Side-chain changes in a nanobody designed against an ASCH domain-containing protein

The target was an ASCH domain-containing protein from Eubacteriales: MITKDNFIETTMKRLKKLEEGQCIIIKTYKKDRSLTIERLKDEQVNVYEEGFENKVYKDIKENELKKLLKMLGRIEFPRSHSLWLQVTNQKEN

The starting nanobody, numbered sequentially along its chain, was: EVQLVESGGGLVQTGDSLRLSCAASGSGSTFSLMAWFRQAPGKQRELVARVDLYGDAEYADFAKVRFTISRDTAKQTVYLQMSSLRPEDTAVYYCAVWKGGTYYWGQGTQVTVSS

Binding was never measured, and every structure and outcome described here is a computational prediction.

The first variant, R50Y, replaced an arginine in the binder's CDR2 that formed a salt bridge with target Glu38 and a hydrogen bond to target Gln90. The change greatly weakened predicted binding, and the nanobody could not be placed reliably on the target. Tyrosine carries no positive charge, so loss of the pairing with Glu38 was a likely cause. The starting design remained the running best.

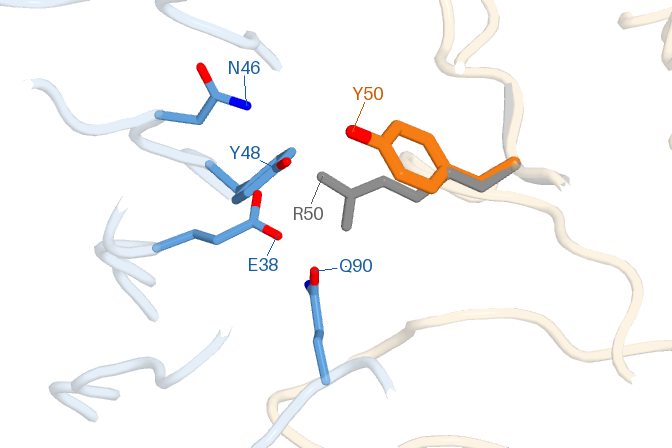
R50Y laid onto the earlier pose, with the old side chain in gray, the new one in orange and target Glu38, Asn46, Tyr48 and Gln90 in blue. Dashes in these pictures mark polar contacts in a single prediction; only those that persist from model to model count as bonds in the text.

W98R+K99Y altered CDR3, where binder Trp98 lay against target Ile25, Thr36 and Gln90, and binder Lys99 only grazed target Glu50. Following these changes, the target was predicted to be bound about as well as by the running best, and neither was kept. Arg98 formed a salt bridge with target Glu38, Tyr99 brushed target Asp32 and Glu50, and binder Tyr103 lost its packing against target Gln90. The new charge pair may have offset the lost packing.

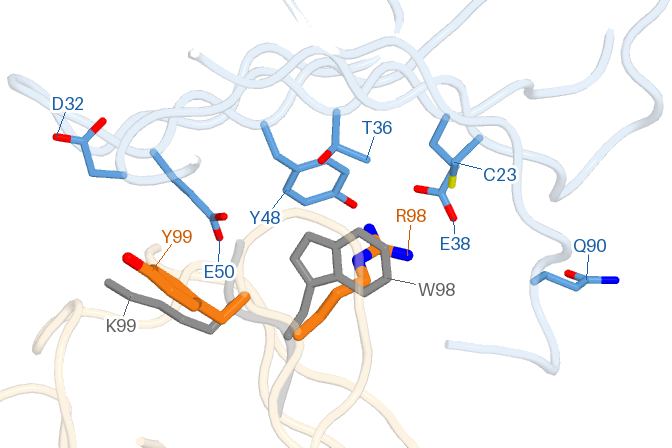
W98R+K99Y with target Asp32, Thr36, Glu38, Glu50 and Gln90.

S32Y+L33F enlarged two residues of the binder's CDR1: Ser32, which hydrogen-bonded to target Glu50, and Leu33, which rested on target Tyr48. With the running best as the baseline, the pair sharply lowered predicted affinity and was discarded. No dependable binding geometry emerged. Two aromatic rings may have been too bulky here, although either change alone could have been responsible.

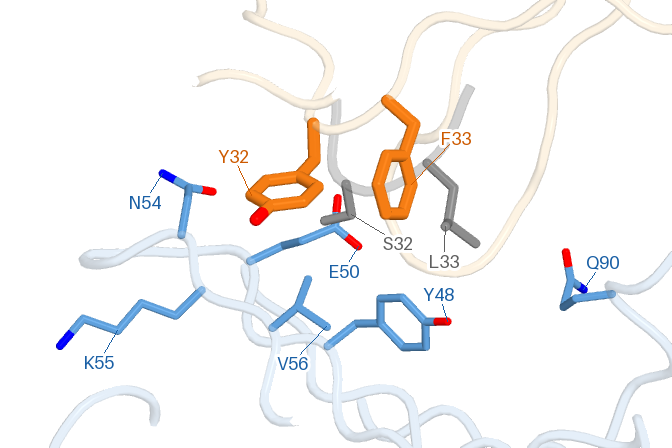
S32Y+L33F with target residues including Tyr48 and Glu50.

W98F put a smaller ring in place of the binder tryptophan that contacted target Ile25, Thr36 and Gln90. It amounted to an upgrade in predicted binding and became the running best. Phe98 kept the contacts with Thr36 and Gln90 and met target Tyr48 instead of Ile25. The single ring probably fitted this patch better than the wider indole, while still offering a flat nonpolar face.

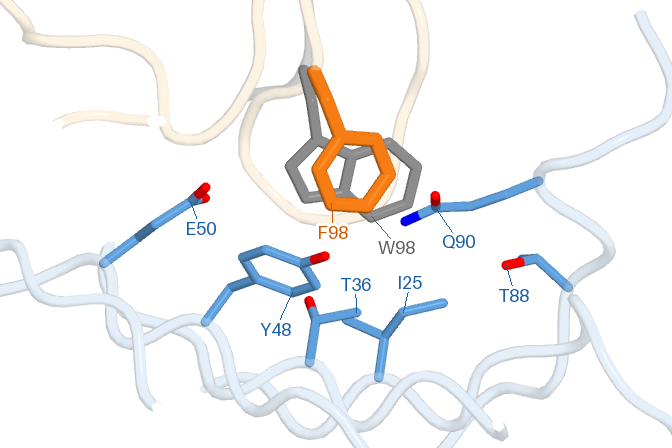
W98F among target Ile25, Thr36, Tyr48 and Gln90.

On the design now carrying Phe98, E58S shortened a CDR2 glutamate that made only marginal contact with target Asn46. The change weakened predicted binding and was not retained. Ser58 had no persistent partner, and binder Leu53 lost its packing against target Asn54 and Lys55. The glutamate may therefore have helped to position CDR2, perhaps through its charge, despite touching so little.

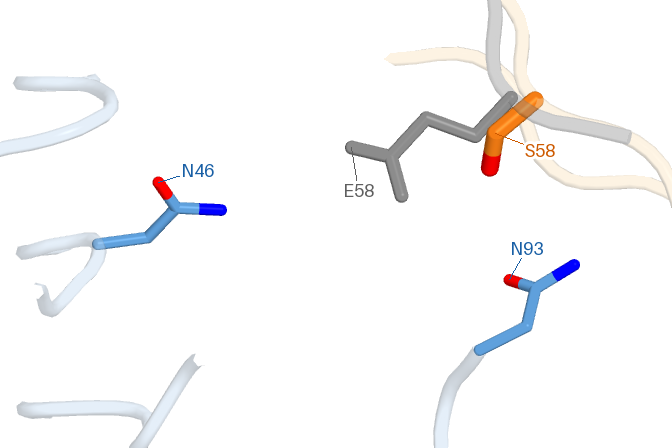
E58S with target Asn46 and Asn93.

Y103D replaced binder Tyr103, a CDR3 residue that both packed against and hydrogen-bonded to target Gln90. After this change, the target was expected to be bound far less well than by the running best, which stayed in place. The modelled complex was too uncertain for contacts to be assigned. A short, charged aspartate presumably could not reproduce the reach or packing surface of the tyrosine.

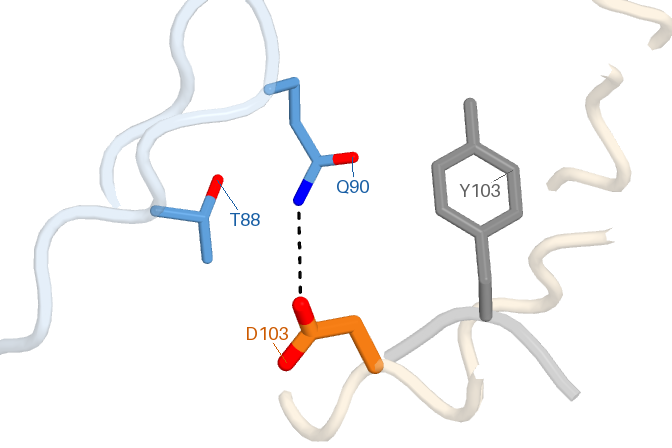
Y103D with target Thr88 and Gln90.

L33I+G101E changed the binder leucine lying against target Tyr48, together with a CDR3 glycine that lightly touched target Ile25, Thr36, Glu50 and Thr88. Relative to the running best, the pair greatly lowered computed affinity and was dropped. There was no reliable pose to inspect. Glutamate may have lacked room so near the target's strands, or been repelled by Glu50, but the altered branching at binder position 33 could also have contributed.

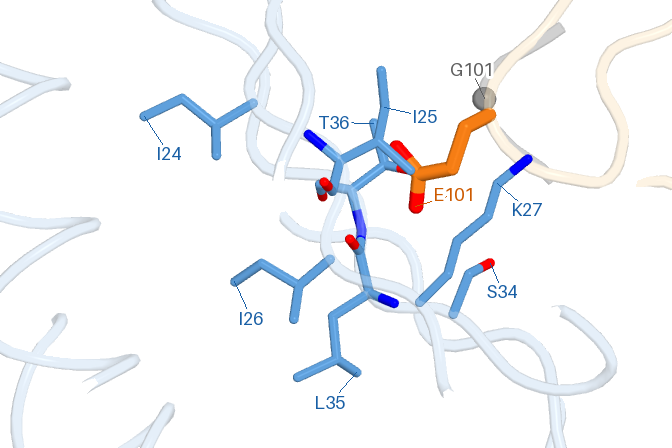
G101E laid onto the earlier pose, with target Ile25, Lys27, Ser34 and Thr36.

L33F+G100S again changed the binder's contact with target Tyr48, and added a side chain to binder Gly100, whose backbone hydrogen-bonded to target Lys27 and Glu50. This was a large downgrade in predicted binding and was not carried forward. Phe33 still lay against Tyr48, and Ser100 bonded to Glu50 through both backbone and side chain, but the bond to Lys27 was gone. That loss, or strain from accommodating either larger residue, may have outweighed the added hydrogen bond.

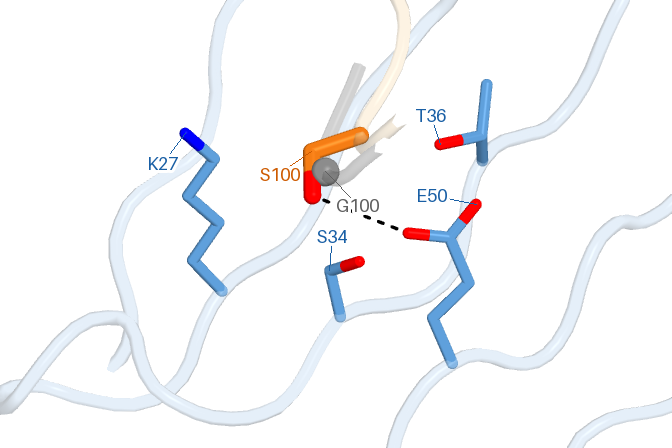
G100S with target Lys27, Ser34, Thr36 and Glu50.

L53F+F98Y enlarged binder Leu53, which lay along target Asn54, Lys55 and Val56, and added a hydroxyl to binder Phe98, which contacted target Thr36, Tyr48 and Gln90. Together the changes severely weakened predicted binding, and both were set aside. The nanobody's position was left unresolved. Crowding at position 53 and the cost of burying a hydroxyl at position 98 were both plausible, and could not be separated.

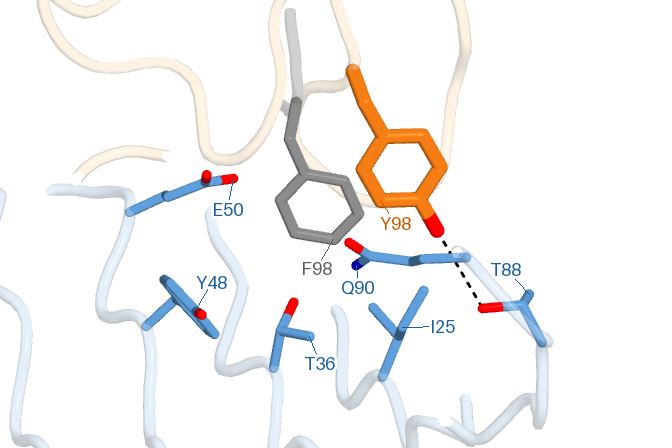
F98Y among target Ile25, Thr36, Tyr48 and Gln90.

Y103N exchanged the binder tyrosine at target Gln90 for a small, neutral amide. With this change, the target was predicted to be bound less well than by the running best, so the tyrosine stayed. Asn103 touched target Asn93 but made neither of the former interactions with Gln90. The penalty was milder than with aspartate, suggesting that losing the tyrosine was costly and that a negative charge added to the cost.

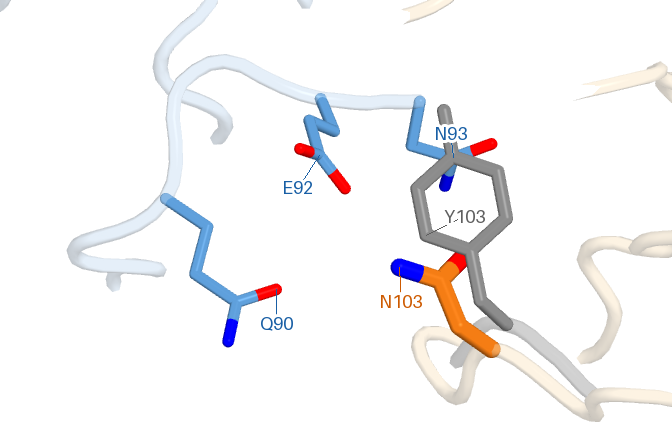
Y103N with target Gln90, Glu92 and Asn93.

L53I+K99R made two conservative changes, at the binder leucine contacting target Asn54, Lys55 and Val56 and the binder lysine at the fringe of target Glu50. Against the running best, the pair raised predicted affinity, and both changes were carried forward alongside W98F. Ile53 packed against Lys55 and Val56, Arg99 still scarcely reached Glu50, and the backbone of binder Gly101 gained a hydrogen bond to target Thr88. A small adjustment of CDR3 may explain the gain, but neither change could be credited alone.

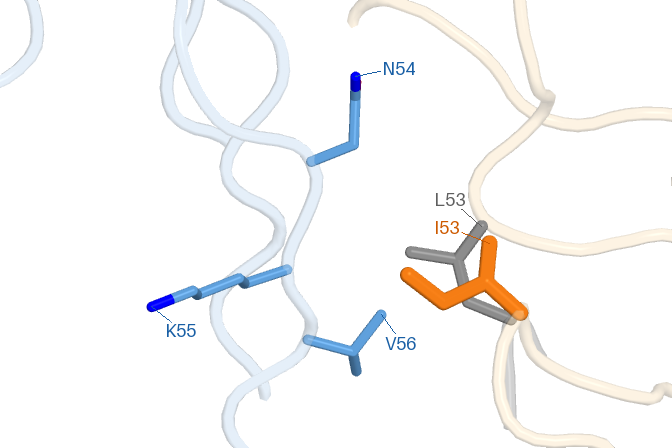
L53I beside target Asn54, Lys55 and Val56.

On this new running best, L33K introduced a positive charge where binder Leu33 met the ring of target Tyr48. It represented a major downgrade in modelled binding and was rejected. Lys33 kept the packing, added a hydrogen bond to Tyr48 and formed a salt bridge with target Glu92, which binder Phe37 now also touched. However, binder Arg50 lost its salt bridge to target Glu38, binder Phe98 left target Thr36, and binder Gly101 lost its bond to target Thr88. The lysine seemed to gain its partners by drawing the interface away from more valuable ones.

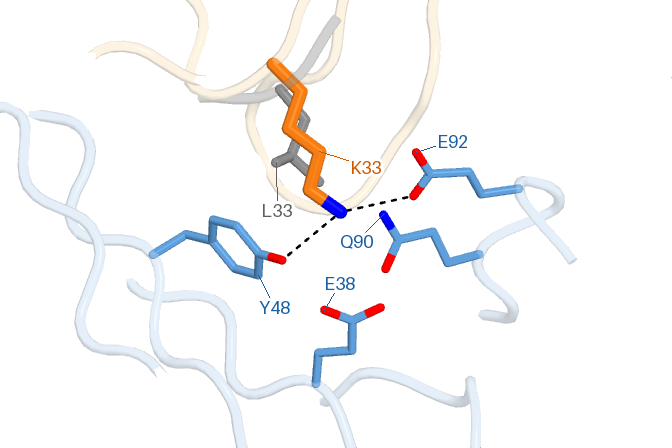
L33K with target Glu38, Tyr48, Gln90 and Glu92.

I53L+G101S restored leucine at the binder position facing target Lys55 and Val56, and replaced the glycine whose backbone bonded to target Thr88. Following these changes, predicted binding was far poorer than that of the running best, and neither was kept. No trustworthy arrangement of the two chains was found. Because leucine had been tolerated in earlier designs, suspicion fell mainly on the serine, which may have crowded the target or restricted the loop's backbone.

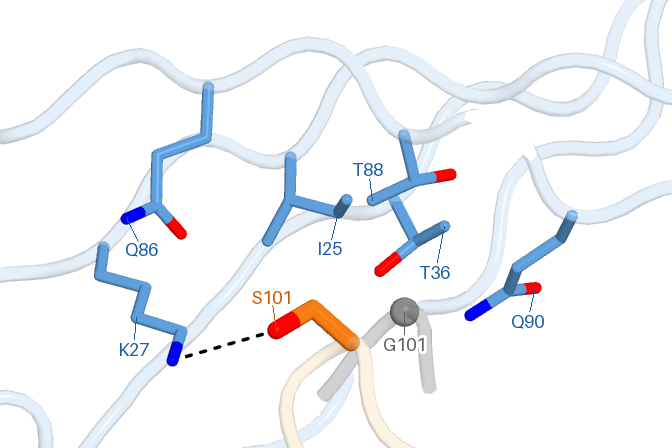
G101S with target Ile25, Lys27, Thr36 and Thr88.

I53L+Y103A combined the same reversion beside target Lys55 and Val56 with removal of the binder ring and hydroxyl that engaged target Gln90. Compared with the running best, the pair steeply lowered expected affinity and was discarded. Its contacts could not be read with confidence. Loss of the tyrosine was the likelier cause, given the single changes already made at that position, although the reversion may have played a part.

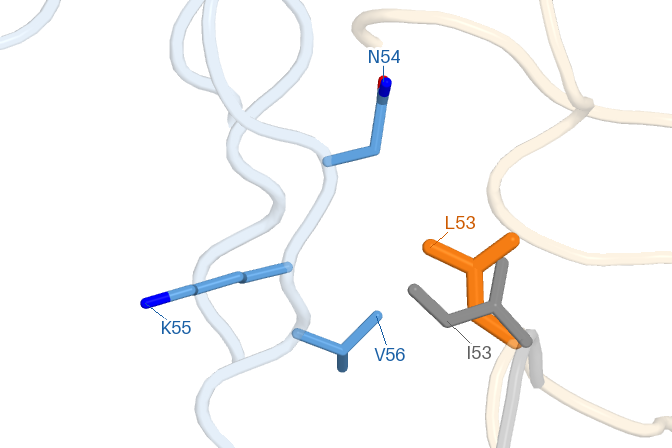
I53L laid onto the earlier pose, with target Asn54, Lys55 and Val56.

L33Q+I53M placed a polar amide where binder Leu33 contacted target Tyr48, and a flexible methionine where binder Ile53 contacted target Lys55 and Val56. The result was a large downgrade in predicted binding, leaving the running best unchanged. The variant had no well-defined docking position. Both sites may prefer compact, branched nonpolar side chains, but the share of each change remained unknown.

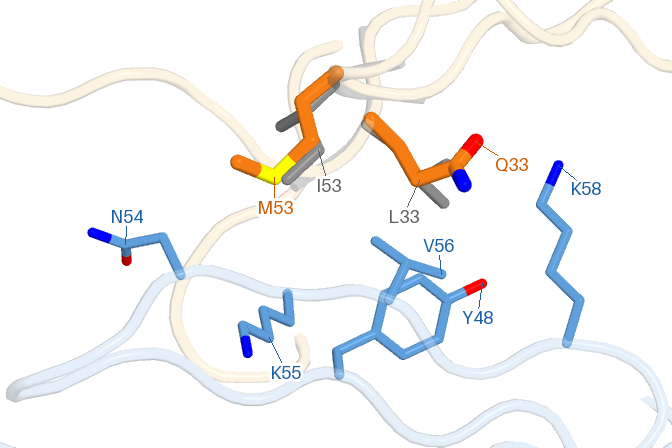
L33Q+I53M with target Tyr48, Asn54, Lys55, Val56 and Lys58.

Y54D+G101E introduced two acidic residues into the binder. Its Tyr54 had packed against target Val56 and hydrogen-bonded to that residue's backbone, while its Gly101 had bonded to target Thr88. The pair greatly weakened predicted binding and was not adopted. No credible pose was obtained. The result matched the other variants that gave position 101 a side chain, though losing the tyrosine's hold on Val56 could have been just as damaging.

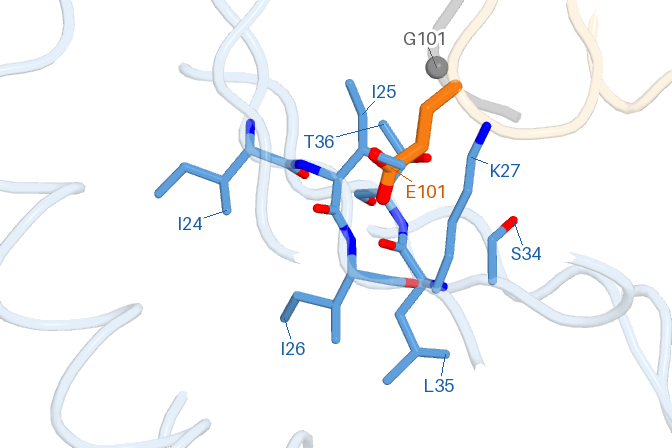
G101E from Y54D+G101E, laid onto the earlier pose with target Ile25, Lys27, Ser34 and Thr36.

R50Q substituted a neutral hydrogen-bonding side chain for the binder arginine paired with target Glu38. After the change, the target was predicted to be bound much more weakly than by the running best, and arginine was retained. The binding mode could not be established. Since neither glutamine nor tyrosine could stand in, the position probably depended on the charge and reach of arginine.

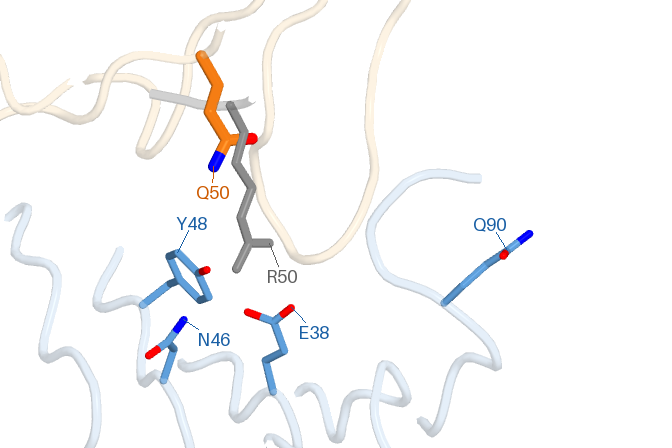
R50Q with target Glu38, Asn46, Tyr48 and Gln90.

I53L+F98R replaced the binder isoleucine on target Lys55 and Val56 and the binder phenylalanine on target Thr36, Tyr48 and Gln90. With the running best as the baseline, the pair lowered predicted affinity and was not kept. Leu53 contacted target Asn54 and Val56, while Arg98 packed only against Tyr48, without the salt bridge it had made in W98R+K99Y. Binder Ser32 gained packing against target Glu50, but binder Gly101, Tyr103 and Trp105 lost their hydrogen bonds to target Thr88, Gln90 and Asn93, respectively. The phenyl ring may have helped to seat CDR3, although this variant did not isolate its effect.

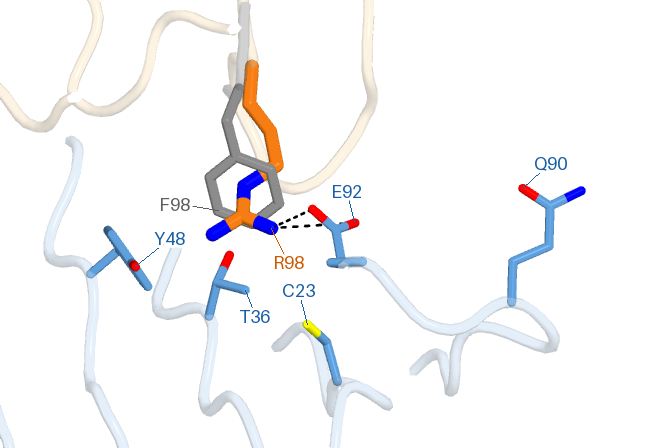
F98R with target Thr36, Tyr48, Gln90 and Glu92.

The best design overall was L53I+W98F+K99R. It was predicted to bind far better than the starting nanobody, and its interface was modelled with moderate confidence.

Its sequence was: EVQLVESGGGLVQTGDSLRLSCAASGSGSTFSLMAWFRQAPGKQRELVARVDIYGDAEYADFAKVRFTISRDTAKQTVYLQMSSLRPEDTAVYYCAVFRGGTYYWGQGTQVTVSS

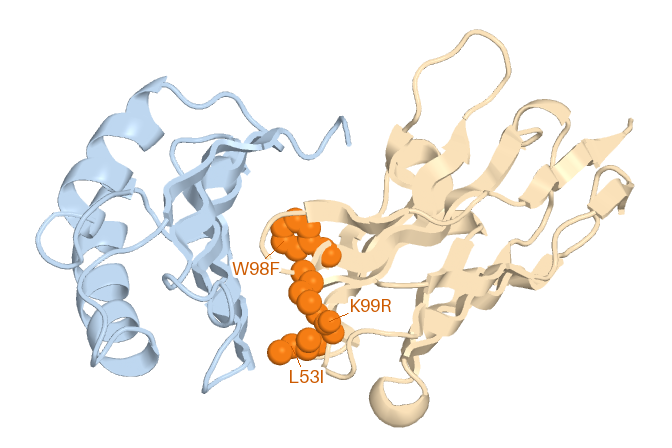
The final complex, with the target in pale blue, the binder in pale orange and the side chains changed by L53I+W98F+K99R as orange spheres.

Taken together, the predictions favored moderately sized nonpolar side chains against the target's strands: binder Leu33 on target Tyr48, binder Phe98 on target Thr36, Tyr48 and Gln90, and binder Ile53 on target Lys55 and Val56, although Ile53 was introduced only together with Arg99. They also favored a long, positive side chain at binder position 50 to pair with target Glu38, and a tyrosine at binder position 103 to engage target Gln90. Glycine was preferred at binder positions 100 and 101, where the backbone bonded to target Glu50 and Thr88, though these residues were only ever changed in combination with others. Around this core, binder Asp52 and Glu58 paired with target Lys58, and binder Ser32, Tyr54 and Trp105 hydrogen-bonded to target Glu50, Val56 and Asn93, respectively.

On the binder, the predictions argued against removing the charge at positions 50 or 58, shrinking Tyr103, or placing lysine at position 33. Less directly, they disfavored other replacements of Leu33 and any of the side chains tried at positions 100 and 101. New salt bridges and hydrogen bonds brought no predicted gain where they came at the expense of the established contacts.